Substitutions in a nanobody modelled against the protease Prp

The target is the ribosomal processing cysteine protease Prp from Congzhengia, possibly a single domain of it: MTEICVYRKNKDIVKYSVSGHTGFGPAGEDIVCAAVSALCQAALNGLTDVVGIKAGFEVREGYLACIIPETISEPERRDADILLKTLVLSLKDLEEQYGDYITITELEV

The starting nanobody, numbered sequentially rather than by an antibody scheme: EVQLVESGGGVVQPGGSLRLSCVASRILSRNSVMAWYRQTPGNQRDWLATIAGNSYTGYADSVKGRFTVSRDNAKNTVYLQMNSLRPEDTALYYCRDWFTGYWGQGTLVTVSS

Predicted complex (target, then binder):
């Protein structure tokens, strides 16, 4: 089971995390893991290489979180929001199709 | 086809050091998340360390302070520096691309007198 948490401050996505990405799950989980990985990597590439944001990371066993710095400019925040909303929308579509393998939780901070 | 090849394993005495390497056959993304695991016979692979980007690292409690993960993007390589080795560190060591789930072949580390 891949678990995704999306952290908001008001409307802004300020952090997201991915956990349970171990590679030891049932065979159907491999397809979901690959899709989540592709979506998350695309978002990271957009944030870091296209917009130019220096994202923060938290890492531990089976867990990665991406943190959007408070120090980004207003144009950077606008561009990041497009990428992050697209990521969340896409992950929700995946959850709808593969709900046995992916769970999304949204949290206010 | 992406392959990960671990190397640097061997036989070492307790208290010794080894540096493991994991070389990818294709360029690793600078945003890639790479991890080290180890496995003893009859057990699951245990997570040891993760590196995200160039400098964000996390470690299992059992190796914290003794092992250091690092990467050299120019060489497409991730390293595990292992210091103060103990007999319980004897295992097959694997690297893994966390996002894609690819595993390497493993490199054997034996710590014995």
């Amino acid at each position: 089971m891949t678990e995704i948490c999306v952290y908001r401050k008001n409307k802004d996505i300020v952090k997201y995390s991915v956990s349970g990405h171990t590679g030891f799950g049932p065979a159907g989980e491999d397809i979901v893991c690959a899709a989540v990985s592709a979506l998350c990597q695309a978002a990271l590439n957009g944030l870091t290489d296209v917009v130019g944001i220096k994202a923060g990371f938290e890492v531990r066993e089976g867990y990665l979180a991406c943190i959007i710095p408070e120090t980004i400019s207003e144009p950077e925040r606008r561009d990041a929001d497009i990428l992050l909303k697209t990521l969340v929308l896409s992950l929700k579509d995946l959850e709808e199709q593969y709900g046995d393998y992916i769970t999304i939780t949204e949290l206010e901070v | 086809e992406v392959q990960l090849v671990e190397s640097g394993g061997g036989v070492v005495q307790p208290g010794g050091s080894l540096r493991l390497s994991c070389v990818a056959s294709r360029i690793l993304s600078r945003n890639s998340v790479m991890a080290w695991y180890r496995q003893t016979p009859g057990n699951q692979r245990d997570w040891l360390a993760t590196i995200a980007g160039n400098s964000y690292t996390g470690y299992a409690d059992s190796v914290k302070g003794r092992f250091t993960v690092s990467r050299d993007n120019a060489k497409n390589t991730v390293y595990l520096q292992m210091n103060s080795l103990r007999p319980e560190d004897t295992a097959l060591y694997y690297c893994r691309d966390w996002f894609t789930g690819y595993w390497g072949q493993g490199t054997l580390v034996t710590v014995s007198s």

All structures here, and every gain or loss in binding, are computed predictions that no measurement has confirmed.

What happens with glycine in place of Ser55, in the nanobody's CDR2?

Prediction: Binding is reduced relative to the starting design, which is the first baseline. Ser55 has no lasting contact with the target, and the glycine candidate cannot be placed reliably, so contacts do not explain the result. Glycine may make the loop too flexible to hold its shape.

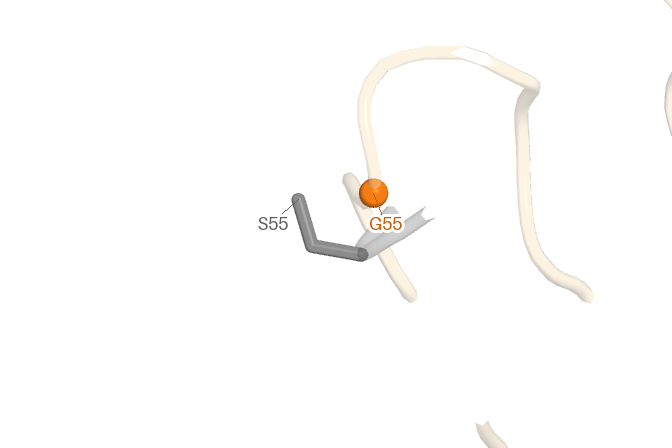
Glycine in place of nanobody Ser55, with the old side chain gray, the new one orange and no target residue (blue in the close-ups) near enough to draw. Throughout, dashed lines are the polar contacts of just the one model drawn; the discussion ignores those that don't recur across predictions.

What does serine in place of Tyr56, the next CDR2 residue, do?

Prediction: Binding is essentially unchanged, and the baseline stays. The tyrosine lies against the target's Gly56 and Phe57, whereas serine only grazes Phe57 and Val59. The nanobody's Phe99 also loses touch with target Leu64. The tyrosine ring seems to contribute little overall.

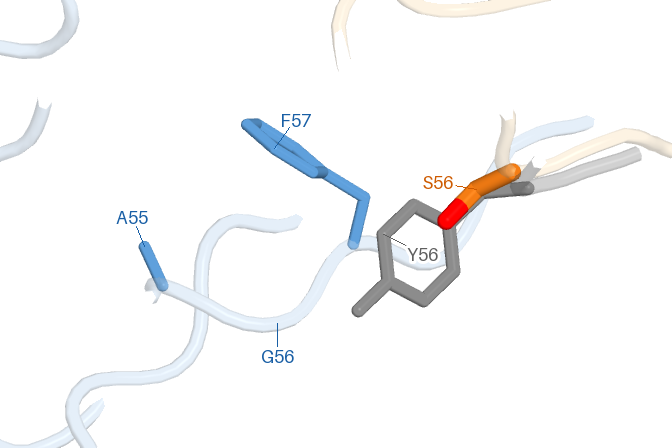
Serine in place of nanobody Tyr56, beside target Ala55, Gly56 and Phe57.

How does the design respond to valine in place of its CDR2 residue Thr57?

Prediction: The substitution is expected to weaken binding and is dropped. The threonine only brushes target Val59, and with valine the position of the nanobody becomes uncertain. These side chains are similar in shape, so the missing hydroxyl may matter to the nanobody itself, but the contacts offer no explanation.

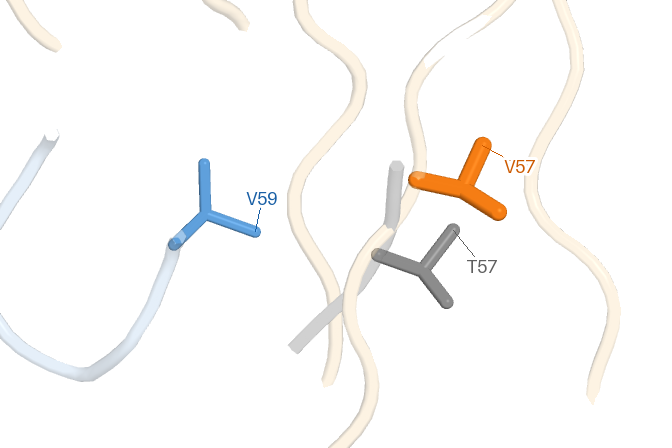
Valine in place of nanobody Thr57, near target Val59.

What is the effect of phenylalanine in place of Trp98, in CDR3?

Prediction: Binding is improved, and this candidate becomes the baseline. Tryptophan sits against the target's Val18, His21, Gly62, Tyr63 and Leu64 and forms a hydrogen bond with the backbone of His21. Phenylalanine gives up that bond and the Val18 contact but keeps the rest. Lost contacts cannot account for a gain, so the smaller aromatic ring may simply fit this largely nonpolar site more comfortably.

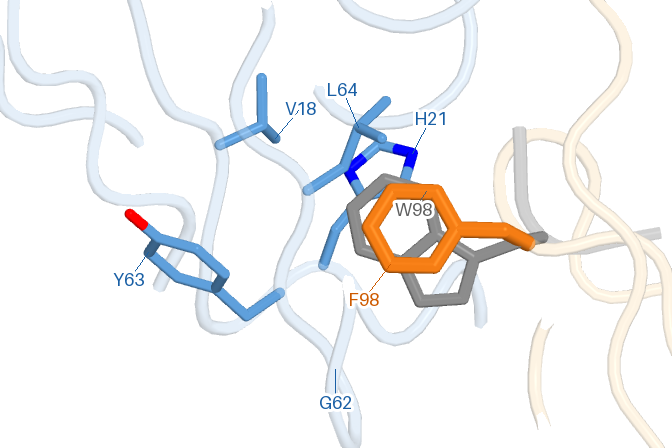
Phenylalanine in place of nanobody Trp98, among target Val18, His21, Gly62, Tyr63 and Leu64.

And tryptophan in place of the neighbouring Phe99?

Prediction: This substitution is computed to strengthen binding, and it joins Phe98 in the baseline. Phe99 rests on the target's Ser37, Cys40, Gln41, Leu44 and Leu64, while its backbone hydrogen bonds to His21 and Ser37. Tryptophan keeps those bonds and most of the packing, trading Leu44 for Val18. The larger ring probably fills more of the space between the target's helix and strands. Elsewhere, nanobody Arg30 settles against target Asp49, and nanobody Asn31 stops packing against target Thr48.

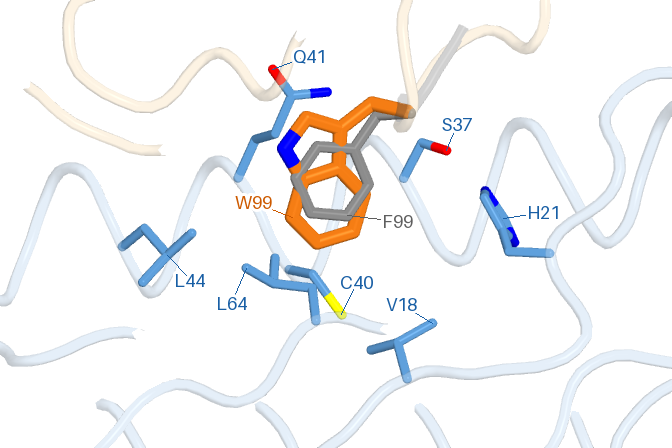
Tryptophan in place of nanobody Phe99, with target Val18, His21, Ser37, Cys40, Gln41, Leu44 and Leu64.

What follows from serine in place of Arg96, also in CDR3?

Prediction: Binding is reduced, so arginine stays. It lies along target Thr22 and hydrogen bonds to that residue's backbone, while serine makes no persistent contact. The bond from the backbone of nanobody Trp99 to target His21 disappears too. A side chain this small may leave CDR3 less well supported beside the target loop.

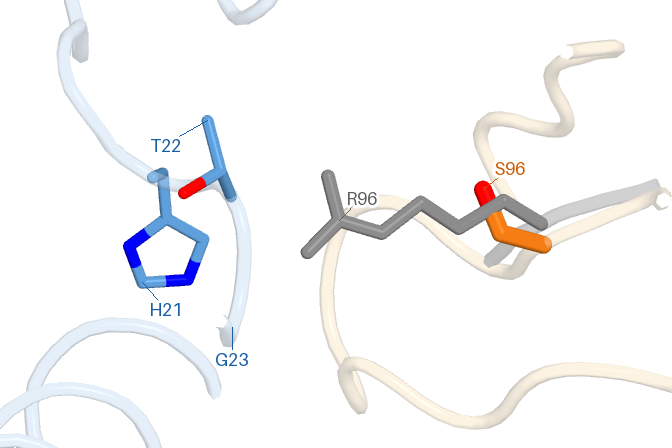
Serine in place of nanobody Arg96, next to target His21, Thr22 and Gly23.

What does serine in place of Tyr56 do in a nanobody that carries Phe98 and Trp99?

Prediction: Here binding is improved, and Ser56 is carried forward. Serine keeps the tyrosine's contact with target Phe57 but not with Gly56. Further away, nanobody Asn31 now meets target Gln41 and hydrogen bonds to its backbone, and framework Tyr37 reaches target Glu61, although the backbone bond from Trp99 to target His21 is lost. Removing the ring may let the nanobody settle differently around its altered CDR3. A substitution that was neutral earlier can thus matter in a new background.

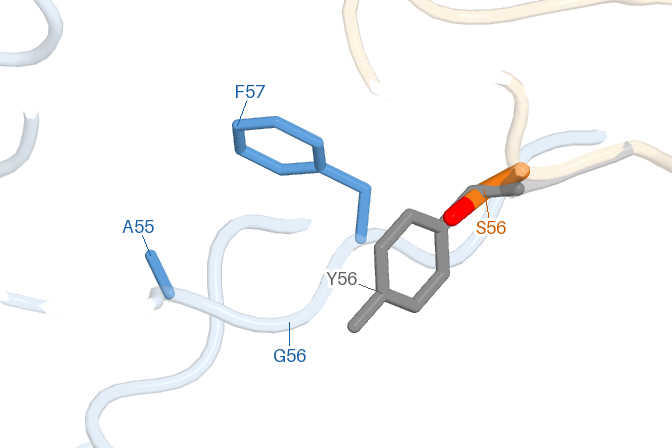
Serine in place of nanobody Tyr56, shown with target Ala55, Gly56 and Phe57.

How does tyrosine in place of Ala52, in CDR2, fare?

Prediction: It is expected to strengthen binding and enters the baseline. Alanine touches only target Phe57, whereas tyrosine spans Leu44, Phe57 and Leu64, a hydrophobic patch well suited to a large aromatic ring. Covering this patch plausibly outweighs the contacts lost between nanobody Val33 and target Leu64, and between nanobody Asn54 and target Phe57. The nanobody's Arg30 shifts its packing from target Asp49 to Asn45.

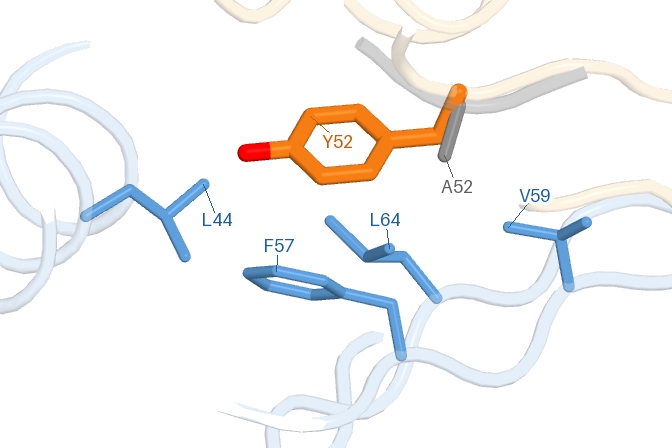
Tyrosine in place of nanobody Ala52, with target Leu44, Phe57, Val59 and Leu64.

What comes of lysine in place of Arg30, in CDR1?

Prediction: Binding stays about the same, and the baseline keeps arginine. Arginine leans on target Asn45 and forms a salt bridge with Asp49. Lysine preserves the bridge and hydrogen bonds to Asn45 and Thr48, while nanobody Asn31 loses its bond to the backbone of target Gln41. Either long, positive side chain appears to serve.

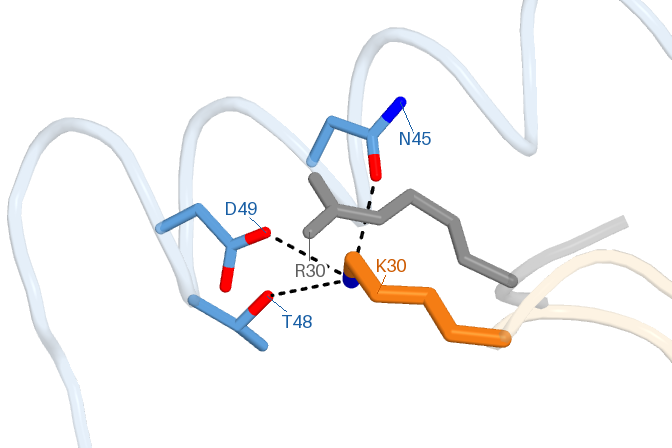
Lysine in place of nanobody Arg30, facing target Asn45, Thr48 and Asp49.

What about serine in place of Arg30?

Prediction: Binding is reduced, and the candidate is set aside. Short and uncharged, serine scarcely reaches target Asn45 and Asp49 and cannot form the salt bridge. The nanobody's Ser29 also loses its hydrogen bond to target Gln41, its Asn31 stops packing there, and its Tyr52 leaves target Leu44. The bridge may help hold this whole side of the interface in position.

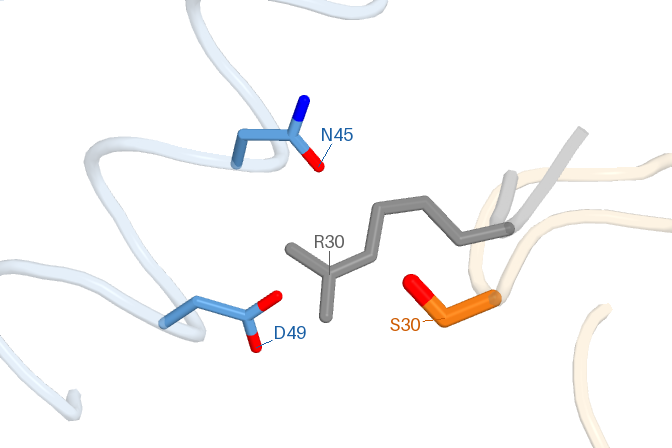
Serine in place of nanobody Arg30, near target Asn45 and Asp49.

What changes with histidine in place of Tyr52?

Prediction: Histidine is computed to weaken binding, so tyrosine remains. The smaller, more polar ring keeps target Phe57 but lets go of Leu44 and Leu64, much like the original alanine. Nanobody Val33 and Asn54 regain their earlier contacts, and Ser56 hydrogen bonds to the backbone of target Phe57, but Ser29 and Arg30 lose their links to target Gln41 and Asn45, respectively. Covering the whole hydrophobic patch seems to matter more than simply having a ring.

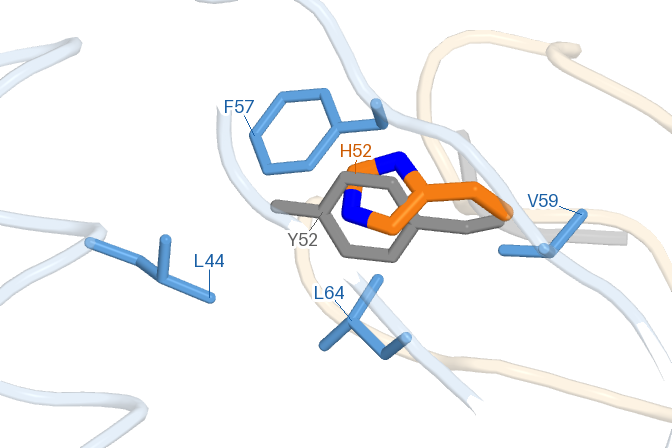
Histidine in place of nanobody Tyr52, with target Leu44, Phe57, Val59 and Leu64.

How does leucine in place of Arg30 compare with the baseline?

Prediction: Binding is reduced, and arginine is retained. Leucine replaces neither the contact with target Asn45 nor the salt bridge with Asp49, and finds no stable partner of its own. Nanobody Ser29 again loses its bond to target Gln41. Together with lysine and serine, this suggests that the position needs positive charge with enough reach, and that hydrophobic bulk cannot stand in for it.

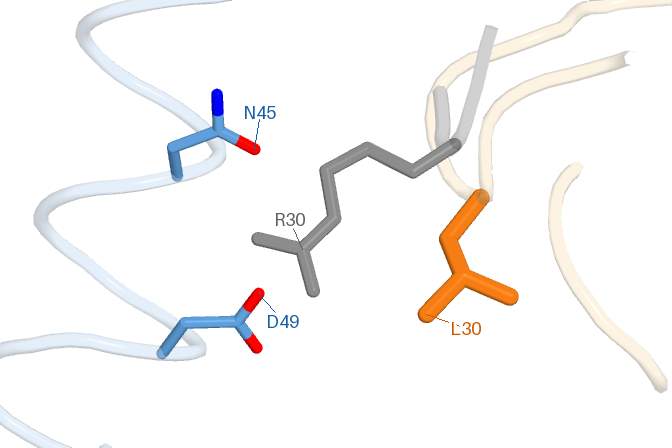
Leucine in place of nanobody Arg30, near target Asn45 and Asp49.

What is the result of threonine in place of Trp99?

Prediction: Binding is greatly reduced, and the substitution is rejected. In the current baseline, tryptophan rests against target Ser37, Cys40, Gln41 and Leu64, with backbone hydrogen bonds to His21 and Ser37. The threonine candidate has no dependable modelled position, so its contacts are unknown. A small polar side chain probably leaves empty the space that phenylalanine fills and tryptophan fills better.

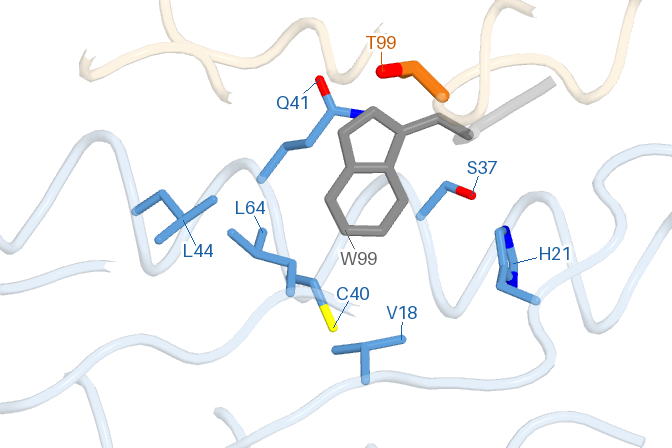
Threonine in place of nanobody Trp99, laid onto the earlier design's pose, with target Val18, His21, Ser37, Cys40, Gln41, Leu44 and Leu64.

What happens with methionine in place of Phe98?

Prediction: This is expected to weaken binding severely, and the baseline stands. Phenylalanine by now nestles against target Val18, His21 and Gly62, whereas with methionine no trustworthy arrangement of the complex emerges. Methionine is hydrophobic but flexible, which hints that the site depends on a flat, rigid ring.

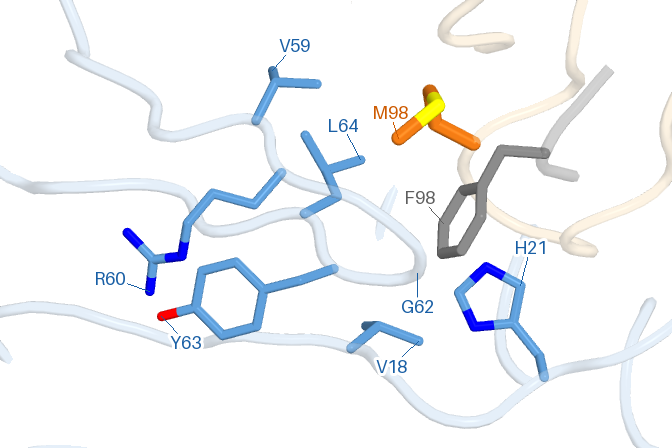
Methionine in place of nanobody Phe98, among target Val18, His21, Val59, Arg60, Gly62, Tyr63 and Leu64.

And with leucine in place of Phe98?

Prediction: Binding is sharply reduced, so phenylalanine is kept. Again the complex cannot be modelled with confidence, leaving no new contacts to compare with the ring's packing on target Val18, His21 and Gly62. Branched leucine presumably cannot lie against them as an aromatic ring does. Of the residues tried here, the aromatic ones fare best, with phenylalanine ahead of tryptophan.

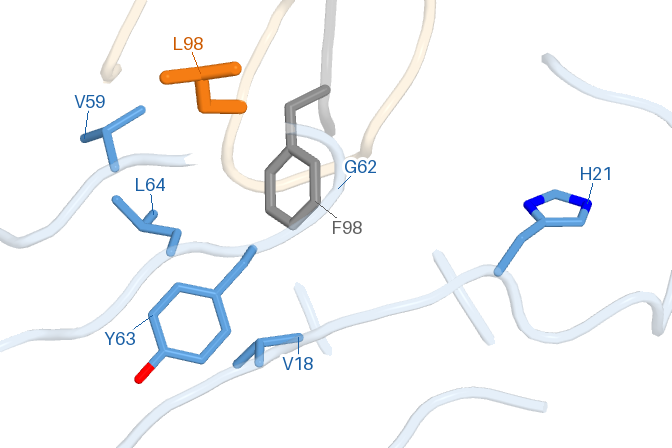
Leucine in place of nanobody Phe98, among target Val18, His21, Val59, Gly62, Tyr63 and Leu64.

What does tyrosine in place of Arg96 do?

Prediction: Binding is about unchanged, and the substitution is not adopted. In this baseline arginine only skims target Thr22, and tyrosine makes no lasting contact, though nanobody Tyr102 gains contacts with target Ala27 and Gly28. Positive charge seems dispensable here. Bulk may be what serine lacked, but serine was tried in an earlier baseline, so the comparison is loose.

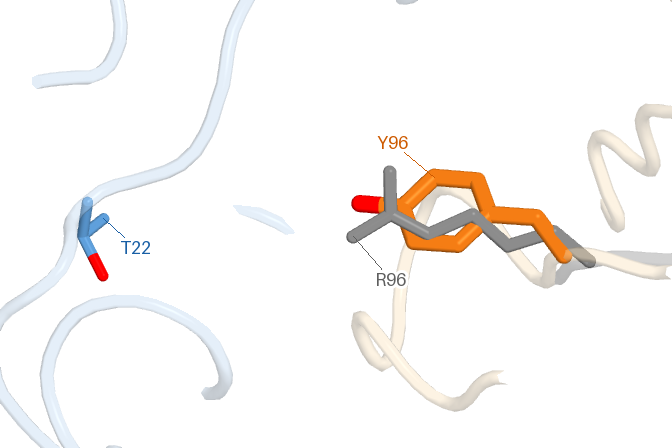
Tyrosine in place of nanobody Arg96, near target Thr22.

The best design overall combines Tyr52, Ser56, Phe98 and Trp99. Its predicted binding is greatly improved over the start, and its interface is modelled with confidence.

Its sequence is: EVQLVESGGGVVQPGGSLRLSCVASRILSRNSVMAWYRQTPGNQRDWLATIYGNSSTGYADSVKGRFTVSRDNAKNTVYLQMNSLRPEDTALYYCRDFWTGYWGQGTLVTVSS

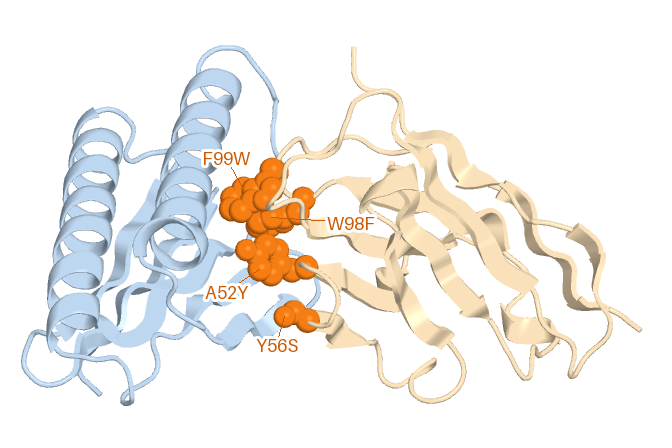
The whole final complex, with the target pale blue, the nanobody pale orange and the side chains that differ from the start as orange spheres.

What, then, does this target want from a binder?

The predictions favor aromatic residues at the heart of the nanobody's interface. Phenylalanine at 98 suits target Val18, His21 and Gly62. Tryptophan at 99 suits Ser37, Cys40, Gln41 and Leu64, with its backbone bonded to His21 and Ser37. Tyrosine at 52 covers Leu44, Phe57 and Leu64. They also favor arginine or lysine at 30, opposite target Asp49, and serine over tyrosine at 56 once Phe98 and Trp99 are present. Nanobody Ser29, Asn31, Tyr37, Trp47, Thr50 and Tyr102 complete the modelled interface, though none is varied here.

The predictions argue against methionine or leucine at 98 and threonine at 99 above all. They also disfavor uncharged serine or leucine at 30, alanine or histidine at 52, and serine at 96, where arginine and tyrosine perform alike. Glycine at 55 and valine at 57 are disfavored too, even though those nanobody positions have little or no contact with the target.